Side-chain substitutions in a minibinder for a CRISPR type III-associated protein

The target is a CRISPR type III-associated protein domain-containing protein from Sulfolobaceae.

Target sequence: MKACLFNLKFLTPNGIRIGTKIEGENTIYALKFRDKYVIPSTSWKGMFRRITESVSQSAKYIYGYHDEKESLAGAITISDSLIDAKSVVRPHVTIDRKSKTNLEKSLFSEEIVLTPVVNVKVILRGDDEIFNGWKETLRYLRDLGYFIGQGKSRGIGYIRLDDKESEYAYVSVEEKPKFRSLAEFLGTNE

Starting binder sequence: QRERLSDRTRRWLLDFLREFFRDDGWDFRFVRSDDGDRVTISATNDSDVFVFSLLANGDLFVERRR

Predicted complex (target, then binder):
């Protein structure tokens, strides 16, 4: 059993959109906590789980599992990400093929947070299988990237892990741990 | 003989968590006076609370509170 802390930095070249539609509103606003935008830990967890499920058999042990007969607490703890950045509200136009004249009835707008980077804190505890599944998840994010949030036209919500600027540290009782570049944790594709 | 965490370990854990949470205006407090078998520190900012407990055997427990 080992424990490791991760400071992850993601590049977000086209901004992000994290929000939910509220019935009766024509604009999907980005989630806020007071005066900052937020990526909730649950949004991070959902994205990580989807990637881990494609690269590892350990996803239910990393993220937890709940069904009718059992419940399993996950090995991962994830922070919210608070973002101090500007935004833009951008309209969407949808054309209904059955309704040739009702372009304006499909219009909605969405708020896009214009940030070039986002950070998230992750704490992982587990055995080698858990850490290997997490490592493969991070490699996927470094090498291919992923989309966070809904609807992905024009690349909004694309994120890619910056392993060189990210960091990790294993917990120890003998001495103060040192944070190291995540590139050392992930290695090259060799 | 029972394993105990030293005052040096308590200081190192605090410094380590300060480095981990160095952004976003985090505040740190020791939670209760331990009897030597664990160190518990809360890390709090405007939107989040984490509680870390490090045991003498090296086990780390983390609880996220909102």
């Amino acid at each position: 059993m080992k424990a490791c802390l991760f400071n992850l930095k993601f590049l977000t070249p086209n901004g992000i959109r994290i929000g939910t539609k509220i019935e009766g509103e024509n604009t999907i606003y980005a989630l806020k906590f007071r005066d900052k935008y937020v990526i909730p830990s649950t949004s991070w967890k959902g994205m990580f789980r989807r990637i881990t499920e494609s690269v590892s058999q350990s996803a239910k042990y990393i993220y937890g599992y709940h069904d009718e007969k059992e419940s399993l607490a996950g090995a991962i703890t994830i922070s919210d990400s608070l973002i101090d950045a500007k935004s833009v509200v951008r309209p969407h136009v949808t054309i209904d093929r059955k309704s040739k004249t009702n372009l304006e009835k499909s219009l909605f707008s969405e708020e896009i947070v214009l940030t070039p980077v986002v950070n998230v804190k992750v704490i992982l505890r587990g055995d080698d299988e858990i850490f290997n599944g997490w490592k493969e998840t991070l490699r996927y994010l470094r090498d291919l990237g992923y989309f966070i949030g809904q609807g992905k036209s024009r690349g909004i919500g694309y994120i890619r892990l910056d392993d060189k600027e990210s960091e990790y540290a294993y917990v120890s009782v003998e001495e103060k741990p040192k944070f190291r570049s995540l590139a050392e944790f992930l290695g090259t594709n060799e | 003989q029972r394993e105990r965490l030293s005052d040096r370990t308590r200081r190192w854990l605090l410094d380590f968590l300060r480095e981990f949470f160095r952004d976003d205006g985090w505040d740190f407090r020791f939670v209760r006076s331990d009897d030597g078998d664990r160190v518990t520190i809360s890390a709090t900012n405007d939107s989040d609370v984490f509680v870390f407990s490090l045991l003498a055997n090296g086990d780390l427990f983390v609880e996220r509170r909102r």

All structures and binding effects described here are computed predictions, with no experimental measurement behind them.

Trial 1 makes the binder substitutions Ala56Ile, Leu60Ile and Arg64Met, and predicted binding is reduced. Arg64, on the binder's fourth strand, forms a hydrogen bond with target Ser41 and a salt bridge with target Asp80. Methionine keeps neither and rests against target Thr77. Ile60 preserves the contacts of leucine with target Ala3 and Arg125 and adds Val171, while loop position 56 stays marginal. The lost polar bonds are a plausible cause, though the substitutions are not separated here.

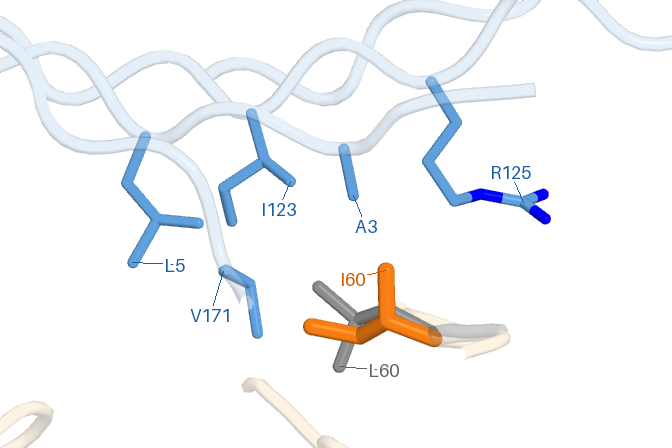
Leu60Ile near target Ala3, Arg125 and Val171, with the old side chain gray, the new one orange and target residues blue. Only one of the repeated predictions is pictured each time, with dashes for its possible hydrogen bonds; the text follows the consensus of the predictions, so the two can differ.

In trial 2, Arg64Gly alone makes the binder less likely to bind, by the model. Glycine has no side chain to reach the target. Neighboring binder Arg65 takes over the hydrogen bond to target Ser41, but the salt bridge to Asp80 is not replaced, and binder Leu54 and Leu60 lose hydrophobic contacts. A positive charge at position 64 appears useful.

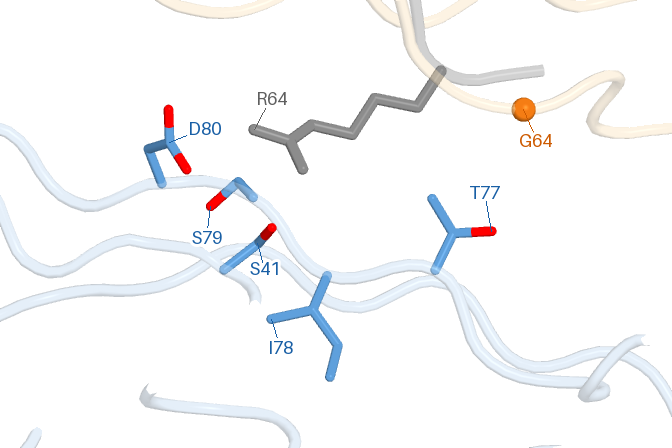
Arg64Gly beside target Ser41, Thr77 and Asp80.

Trial 3 tests Ala56Ile by itself, and predicted binding is essentially unchanged. Either side chain only grazes target Val173, so the added bulk finds little to cover. This suggests that the loss in trial 1 came from position 60, position 64 or both. The starting sequence remains the best design so far.

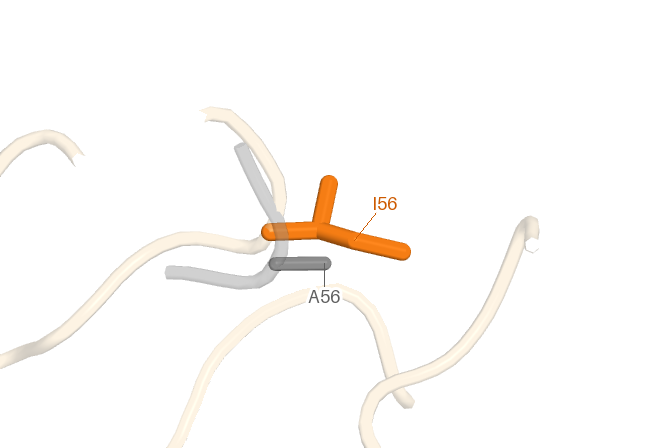
Ala56Ile, with no target residue near enough to be drawn.

Trial 4 combines Phe21Leu, Asp48Pro and Phe50Tyr, which are predicted to destabilize the complex greatly. Phe50, on the binder's third strand, covers target Thr77, Ser79 and Ile123, whereas tyrosine retains only Thr77, perhaps because its hydroxyl is hard to accommodate. Leu21 largely gives up the contact of phenylalanine with target Lys121, and the salt bridge from binder Arg22 to target Glu167 disappears. Pro48 removes a negative charge near target Asp80, but any benefit is outweighed.

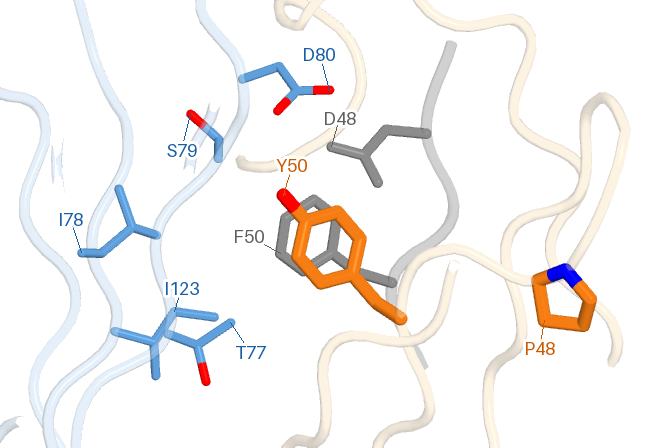
Phe50Tyr and Asp48Pro near target Thr77, Ser79, Asp80 and Ile123.

With Phe20Leu, Arg64Leu and Arg66Met in trial 5, the binder underperforms badly in silico. The model cannot place it reliably, so only the former contacts can be read. Phe20, at the end of the binder's helix, lies against target Leu5, Phe6, Asn7, Lys121, Ile123 and Phe179, a site that leucine may fill poorly. The loss of both arginines also strips positive charge from the vicinity of target Asp80.

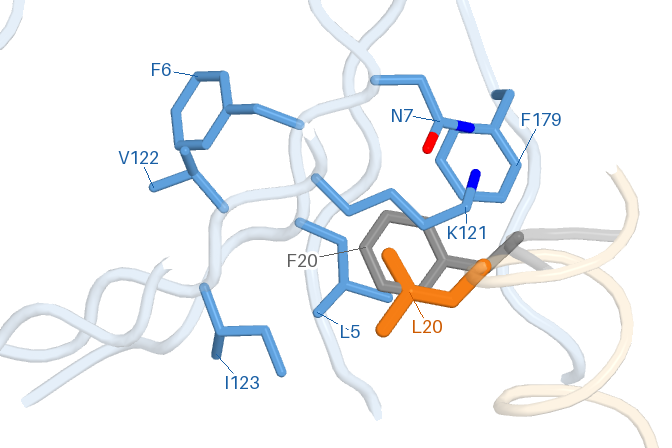
Phe20Leu among target Leu5, Phe6, Asn7, Lys121, Ile123 and Phe179.

Trial 6 makes the single substitution Phe21Ile, and predicted binding falls sharply. No dependable arrangement of the complex emerges. Phe21 sits in the loop after the binder's helix and leans on target Lys121. A flat ring can lie along the hydrocarbon stem of a lysine in a way that branched isoleucine may not. That contact seems modest for so large an effect, so the ring may also support the binder's own fold.

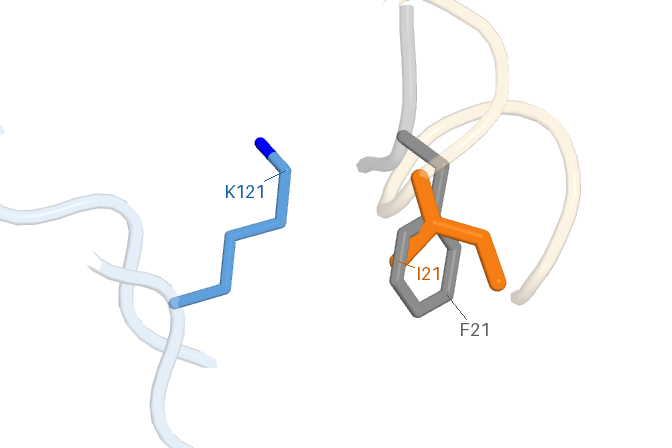
Phe21Ile next to target Lys121.

Leu60Gln, in trial 7, leaves the binder far less likely to bind, by the model, and its position on the target becomes uncertain. Leu60 touches target Ala3 while its backbone forms a hydrogen bond with target Arg125. Glutamine could in principle keep that bond, so the likelier problem is a polar amide in nonpolar surroundings.

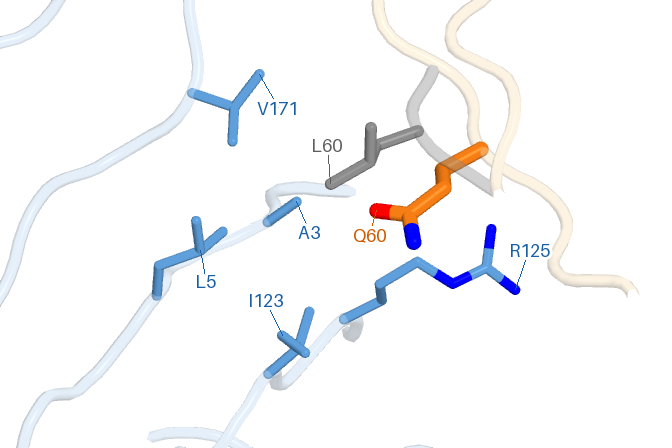
Leu60Gln, overlaid on the earlier design's pose, near target Ala3, Leu5, Ile123, Arg125 and Val171.

Trial 8 introduces Phe16Met, Phe20Ala and Phe21Tyr, and predicted binding is greatly reduced. The model finds no convincing placement. Phe16, on the binder's helix, normally meets target Leu5, Ala169, Pro177 and Phe179, right beside the site occupied by binder Phe20. Alanine would leave that second site mostly empty, which is a reasonable explanation, although the other substitutions may contribute.

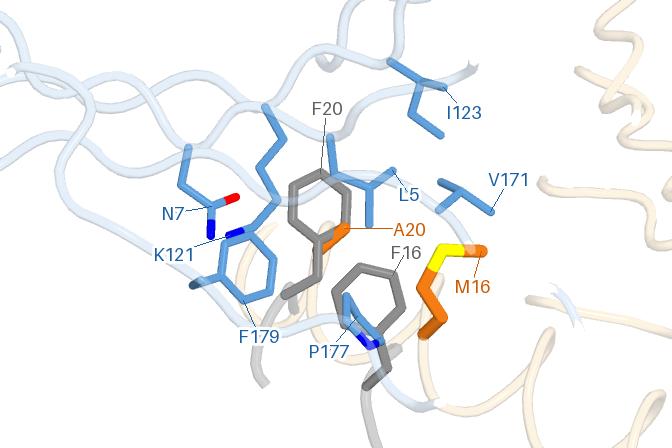
Phe20Ala and Phe16Met near target Leu5, Ile123, Pro177 and Phe179.

In trial 9, the binder substitutions Leu5Met, Phe21Tyr and Asp46Lys are predicted to destabilize the complex severely. Asp46, in a binder loop, pairs with target Arg34 and touches Phe33. Lysine reverses the charge and scarcely reaches either. Binder Met5 loses the contact with target Val173, and binder Phe50 slips off target Ile123. Tyr21 still lies on target Lys121, so the visible losses are elsewhere, with no single cause established.

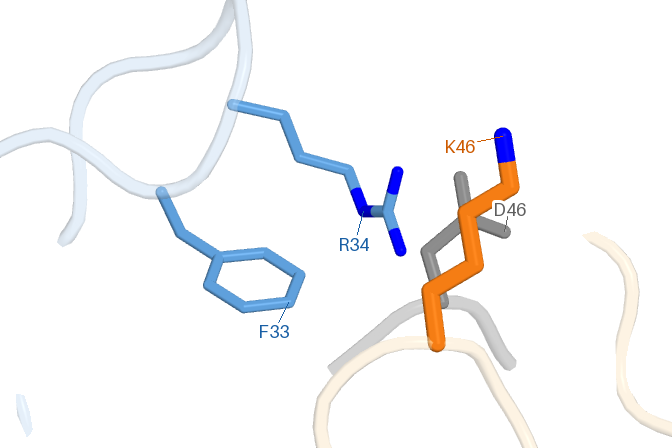
Asp46Lys beside target Phe33 and Arg34.

Trial 10 brings together Phe21His, Asp23Ser and Leu60Ser, and the variant underperforms by a wide margin in silico. Its binding mode is unresolved. Serine cannot make the salt bridge from binder Asp23 to target Lys121, and histidine offers that same lysine a smaller, more polar ring. Ser60 again puts a polar group where leucine met target Ala3, consistent with the glutamine result.

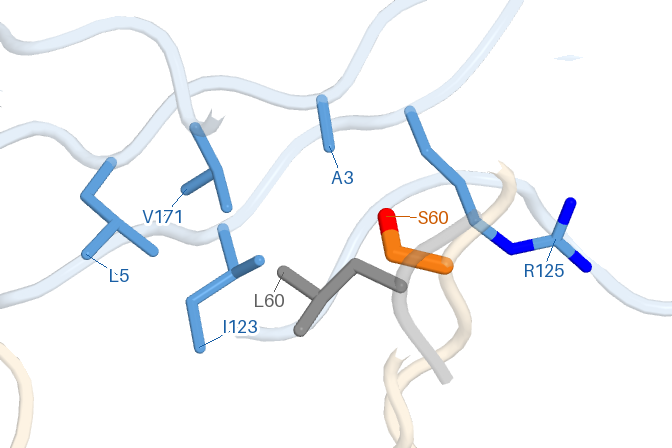
Leu60Ser near target Ala3, Leu5, Arg125 and Val171.

Trial 11 changes only Phe50, to arginine (Phe50Arg), and the binder is much less likely to bind, by the model. No reliable complex is obtained. The ring had covered the uncharged surface formed by target Thr77, Ser79 and Ile123. Burying a charge there would cost favorable interactions with water. Together with the tyrosine variant, this suggests a preference for a fully nonpolar side chain.

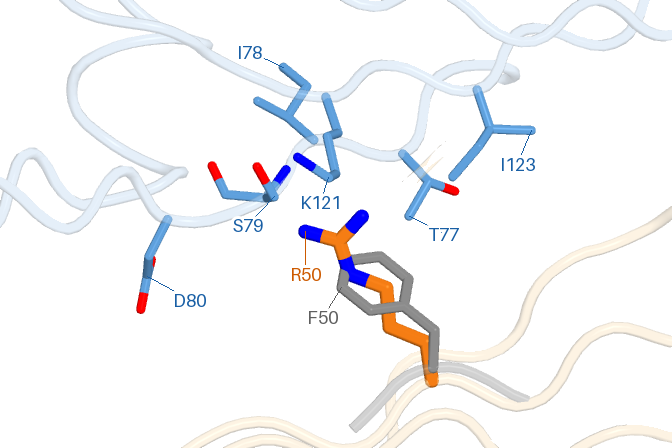
Phe50Arg, overlaid on the earlier design's pose, near target Thr77, Ser79, Lys121 and Ile123.

For Leu17Arg, Glu19Pro and Arg64His in trial 12, predicted binding drops steeply. The binder has no well-defined position on the target. Its Leu17 only brushed target Leu5 and may matter more for folding. Proline replaces a glutamate that touched target Phe179, and it tends to disrupt helices. Histidine is shorter than arginine and usually neutral, making it a poor partner for target Asp80. Any of these could contribute.

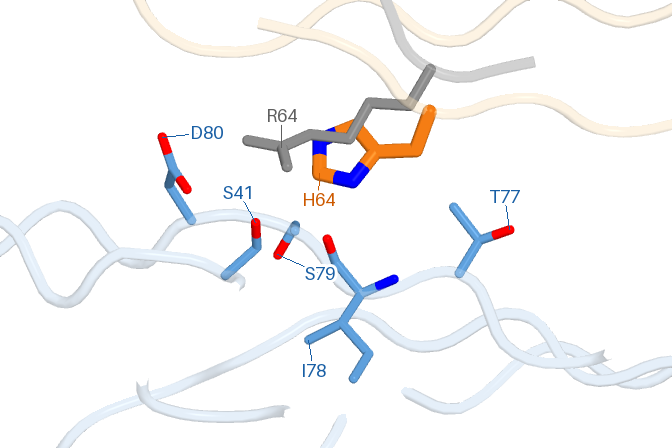
Arg64His beside target Ser41, Ile78 and Asp80.

Trial 13 tests Phe16Leu, and predicted binding is improved. Leucine keeps the contacts with target Leu5 and Pro177 but, in this structure, gives up Ala169 and Phe179. One helical turn away, binder Trp12 shifts from target Glu174, Glu175 and Lys176 to Val171, Ser172 and Val173. The smaller side chain may let the helix settle more comfortably, even though it touches less. This variant becomes the best design so far.

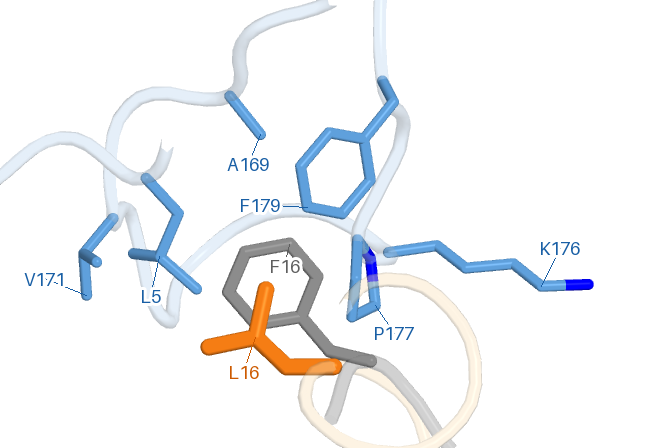
Phe16Leu among target Leu5, Ala169, Val171, Pro177 and Phe179.

Trial 14 applies Leu16Phe, Asn45Arg and Leu54Lys to that design, and they are predicted to destabilize the complex heavily. The model no longer settles on a placement. Besides undoing the previous gain, the variant puts a charge on the binder's third strand, where Leu54 met hydrophobic target Val173. Asn45 had only a glancing contact with target Leu82, so its part is unclear.

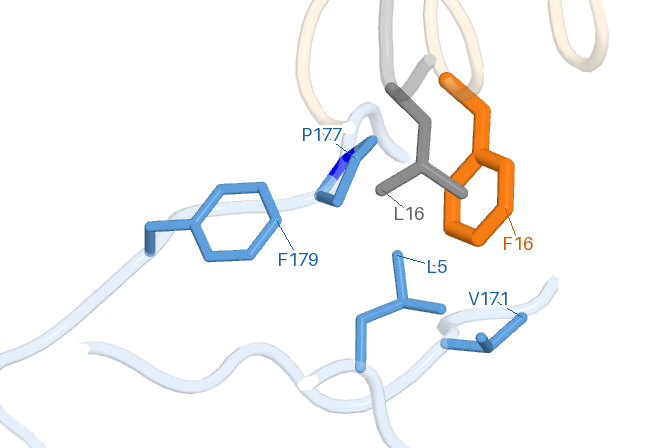
Leu16Phe near target Leu5, Val171, Pro177 and Phe179.

In trial 15, Asp15Met, Leu16Lys and Arg22Ile make the binder far less likely to bind, by the model. The resulting structure is too uncertain to interpret. Lys16 would carry a charge into the nonpolar patch at target Leu5 and Pro177, and Ile22 cannot keep the salt bridge to target Glu167. Binder Asp15 was at the fringe of the interface, making it a less obvious cause.

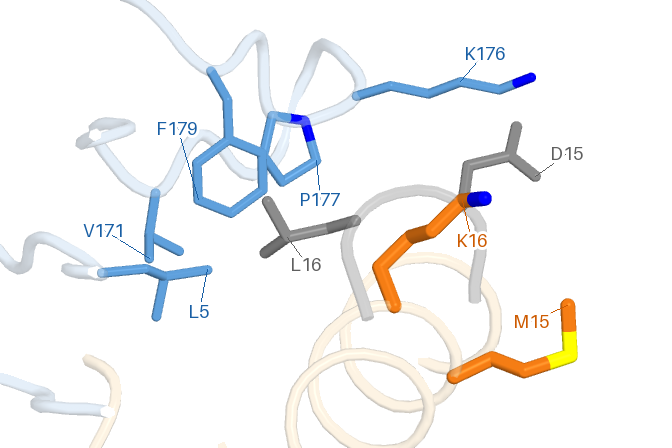
Leu16Lys and Asp15Met near target Leu5, Lys176, Pro177 and Phe179.

Trial 16 makes Thr44Arg, Asp46Tyr and Asp48Glu in one binder loop, and the variant outperforms the best design so far in silico. Tyr46 gives up the salt bridge to target Arg34, but lies against target Phe33, Asp80 and Leu82 and forms a hydrogen bond with Asp80. Glu48 keeps the hydrogen bond to the Asp80 backbone that aspartate makes in the Leu16 design and extends to target Ser79, although the like charges remain close. Position 44 makes no lasting contact with either side chain. The broader packing of tyrosine is an appealing explanation, but it is not tested alone. All three substitutions are carried forward with Leu16.

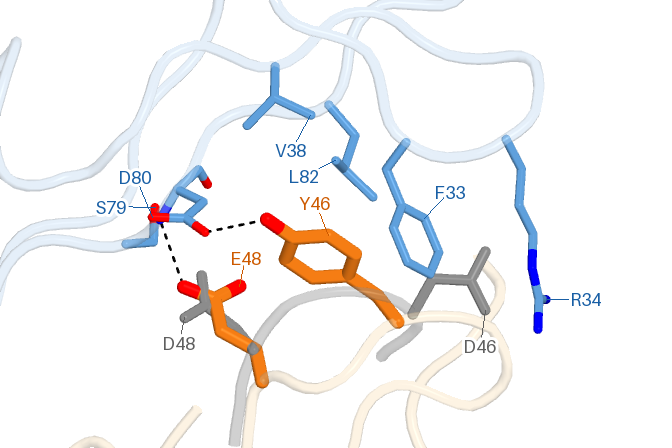
Asp46Tyr and Asp48Glu near target Phe33, Arg34, Ser79, Asp80 and Leu82.

Trial 17 makes the reversion Leu16Phe on its own, and predicted binding is greatly reduced. In this background, leucine reaches target Leu5, Ala169, Pro177 and Phe179. Phenylalanine touches all of these and Val171 too, so the contacts do not explain the loss. Crowding is possible, and the result agrees with trial 13 in favoring leucine.

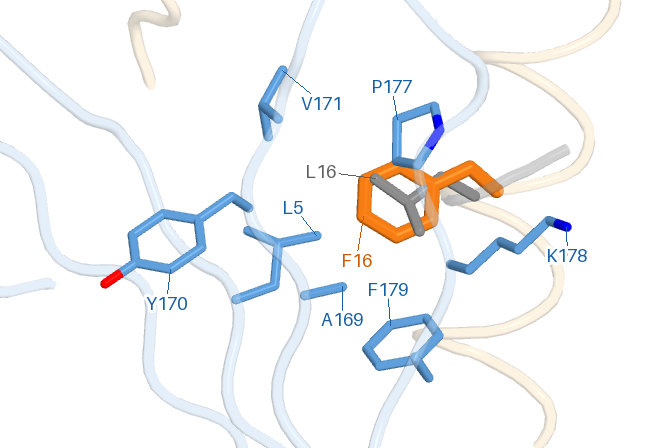
Leu16Phe among target Leu5, Ala169, Val171, Pro177 and Phe179.

With Phe20His, Arg22Tyr and Arg64Trp, the binder of trial 18 underperforms severely in silico. The model cannot dock it with any certainty. Histidine brings polarity to the largely hydrophobic site around target Leu5, Ile123 and Phe179, while the other two substitutions remove the positive charges that paired with target Glu167 and Asp80. Their separate costs are unknown.

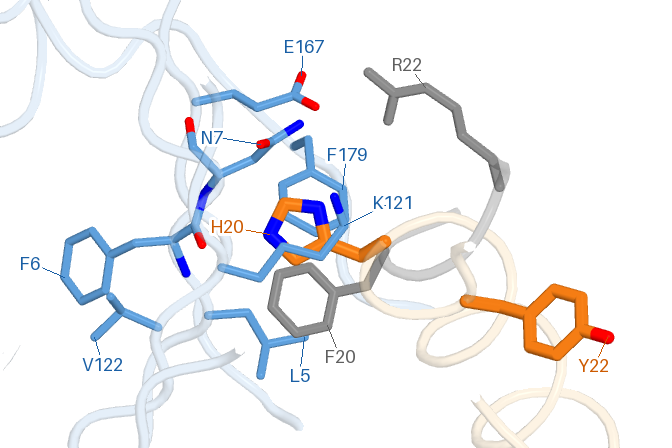
Phe20His and Arg22Tyr near target Leu5, Asn7, Lys121, Glu167 and Phe179.

The best design overall comes from trial 16 and carries Phe16Leu, Thr44Arg, Asp46Tyr and Asp48Glu. Its interface is modelled with confidence, and its predicted binding is much better than that of the starting design.

Final binder sequence: QRERLSDRTRRWLLDLLREFFRDDGWDFRFVRSDDGDRVTISARNYSEVFVFSLLANGDLFVERRR

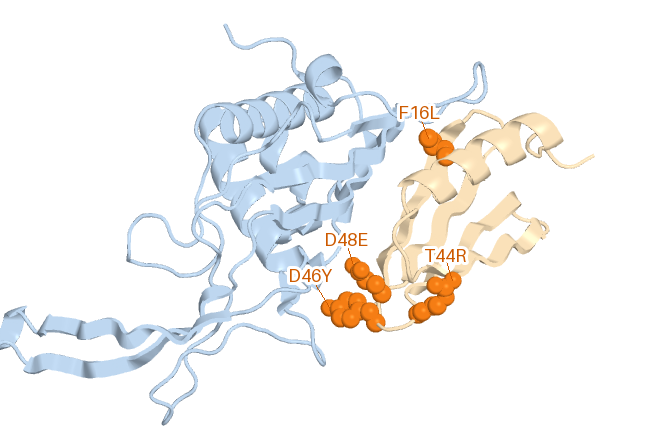
The final complex, with the target pale blue, the binder pale orange and the side chains that differ from the start as orange spheres.

The predictions favor a binder that covers the hydrophobic surface around target Leu5, Ile123, Pro177 and Phe179 with closely fitting nonpolar side chains. Binder position 16 does better with leucine than phenylalanine. Single substitutions support keeping Phe21 against target Lys121, Phe50 over target Thr77 and Ile123, and Leu60 beside target Ala3. Phe20 also appears central, although it is only ever changed alongside other residues.

Around this core, the predictions favor complementary polar groups, most clearly binder Arg64 facing target Ser41 and Asp80. The salt bridges from binder Arg22 to target Glu167 and from binder Asp23 to target Lys121 persist in the best design, without being tested individually. Tyr46 and Glu48, near target Asp80, are favored as a set with Arg44. The changes to avoid are polar or charged side chains at the nonpolar positions, loss of the ring at position 21 or the arginine at position 64, and extra bulk at position 16, where touching more of the target does not bring better predicted binding.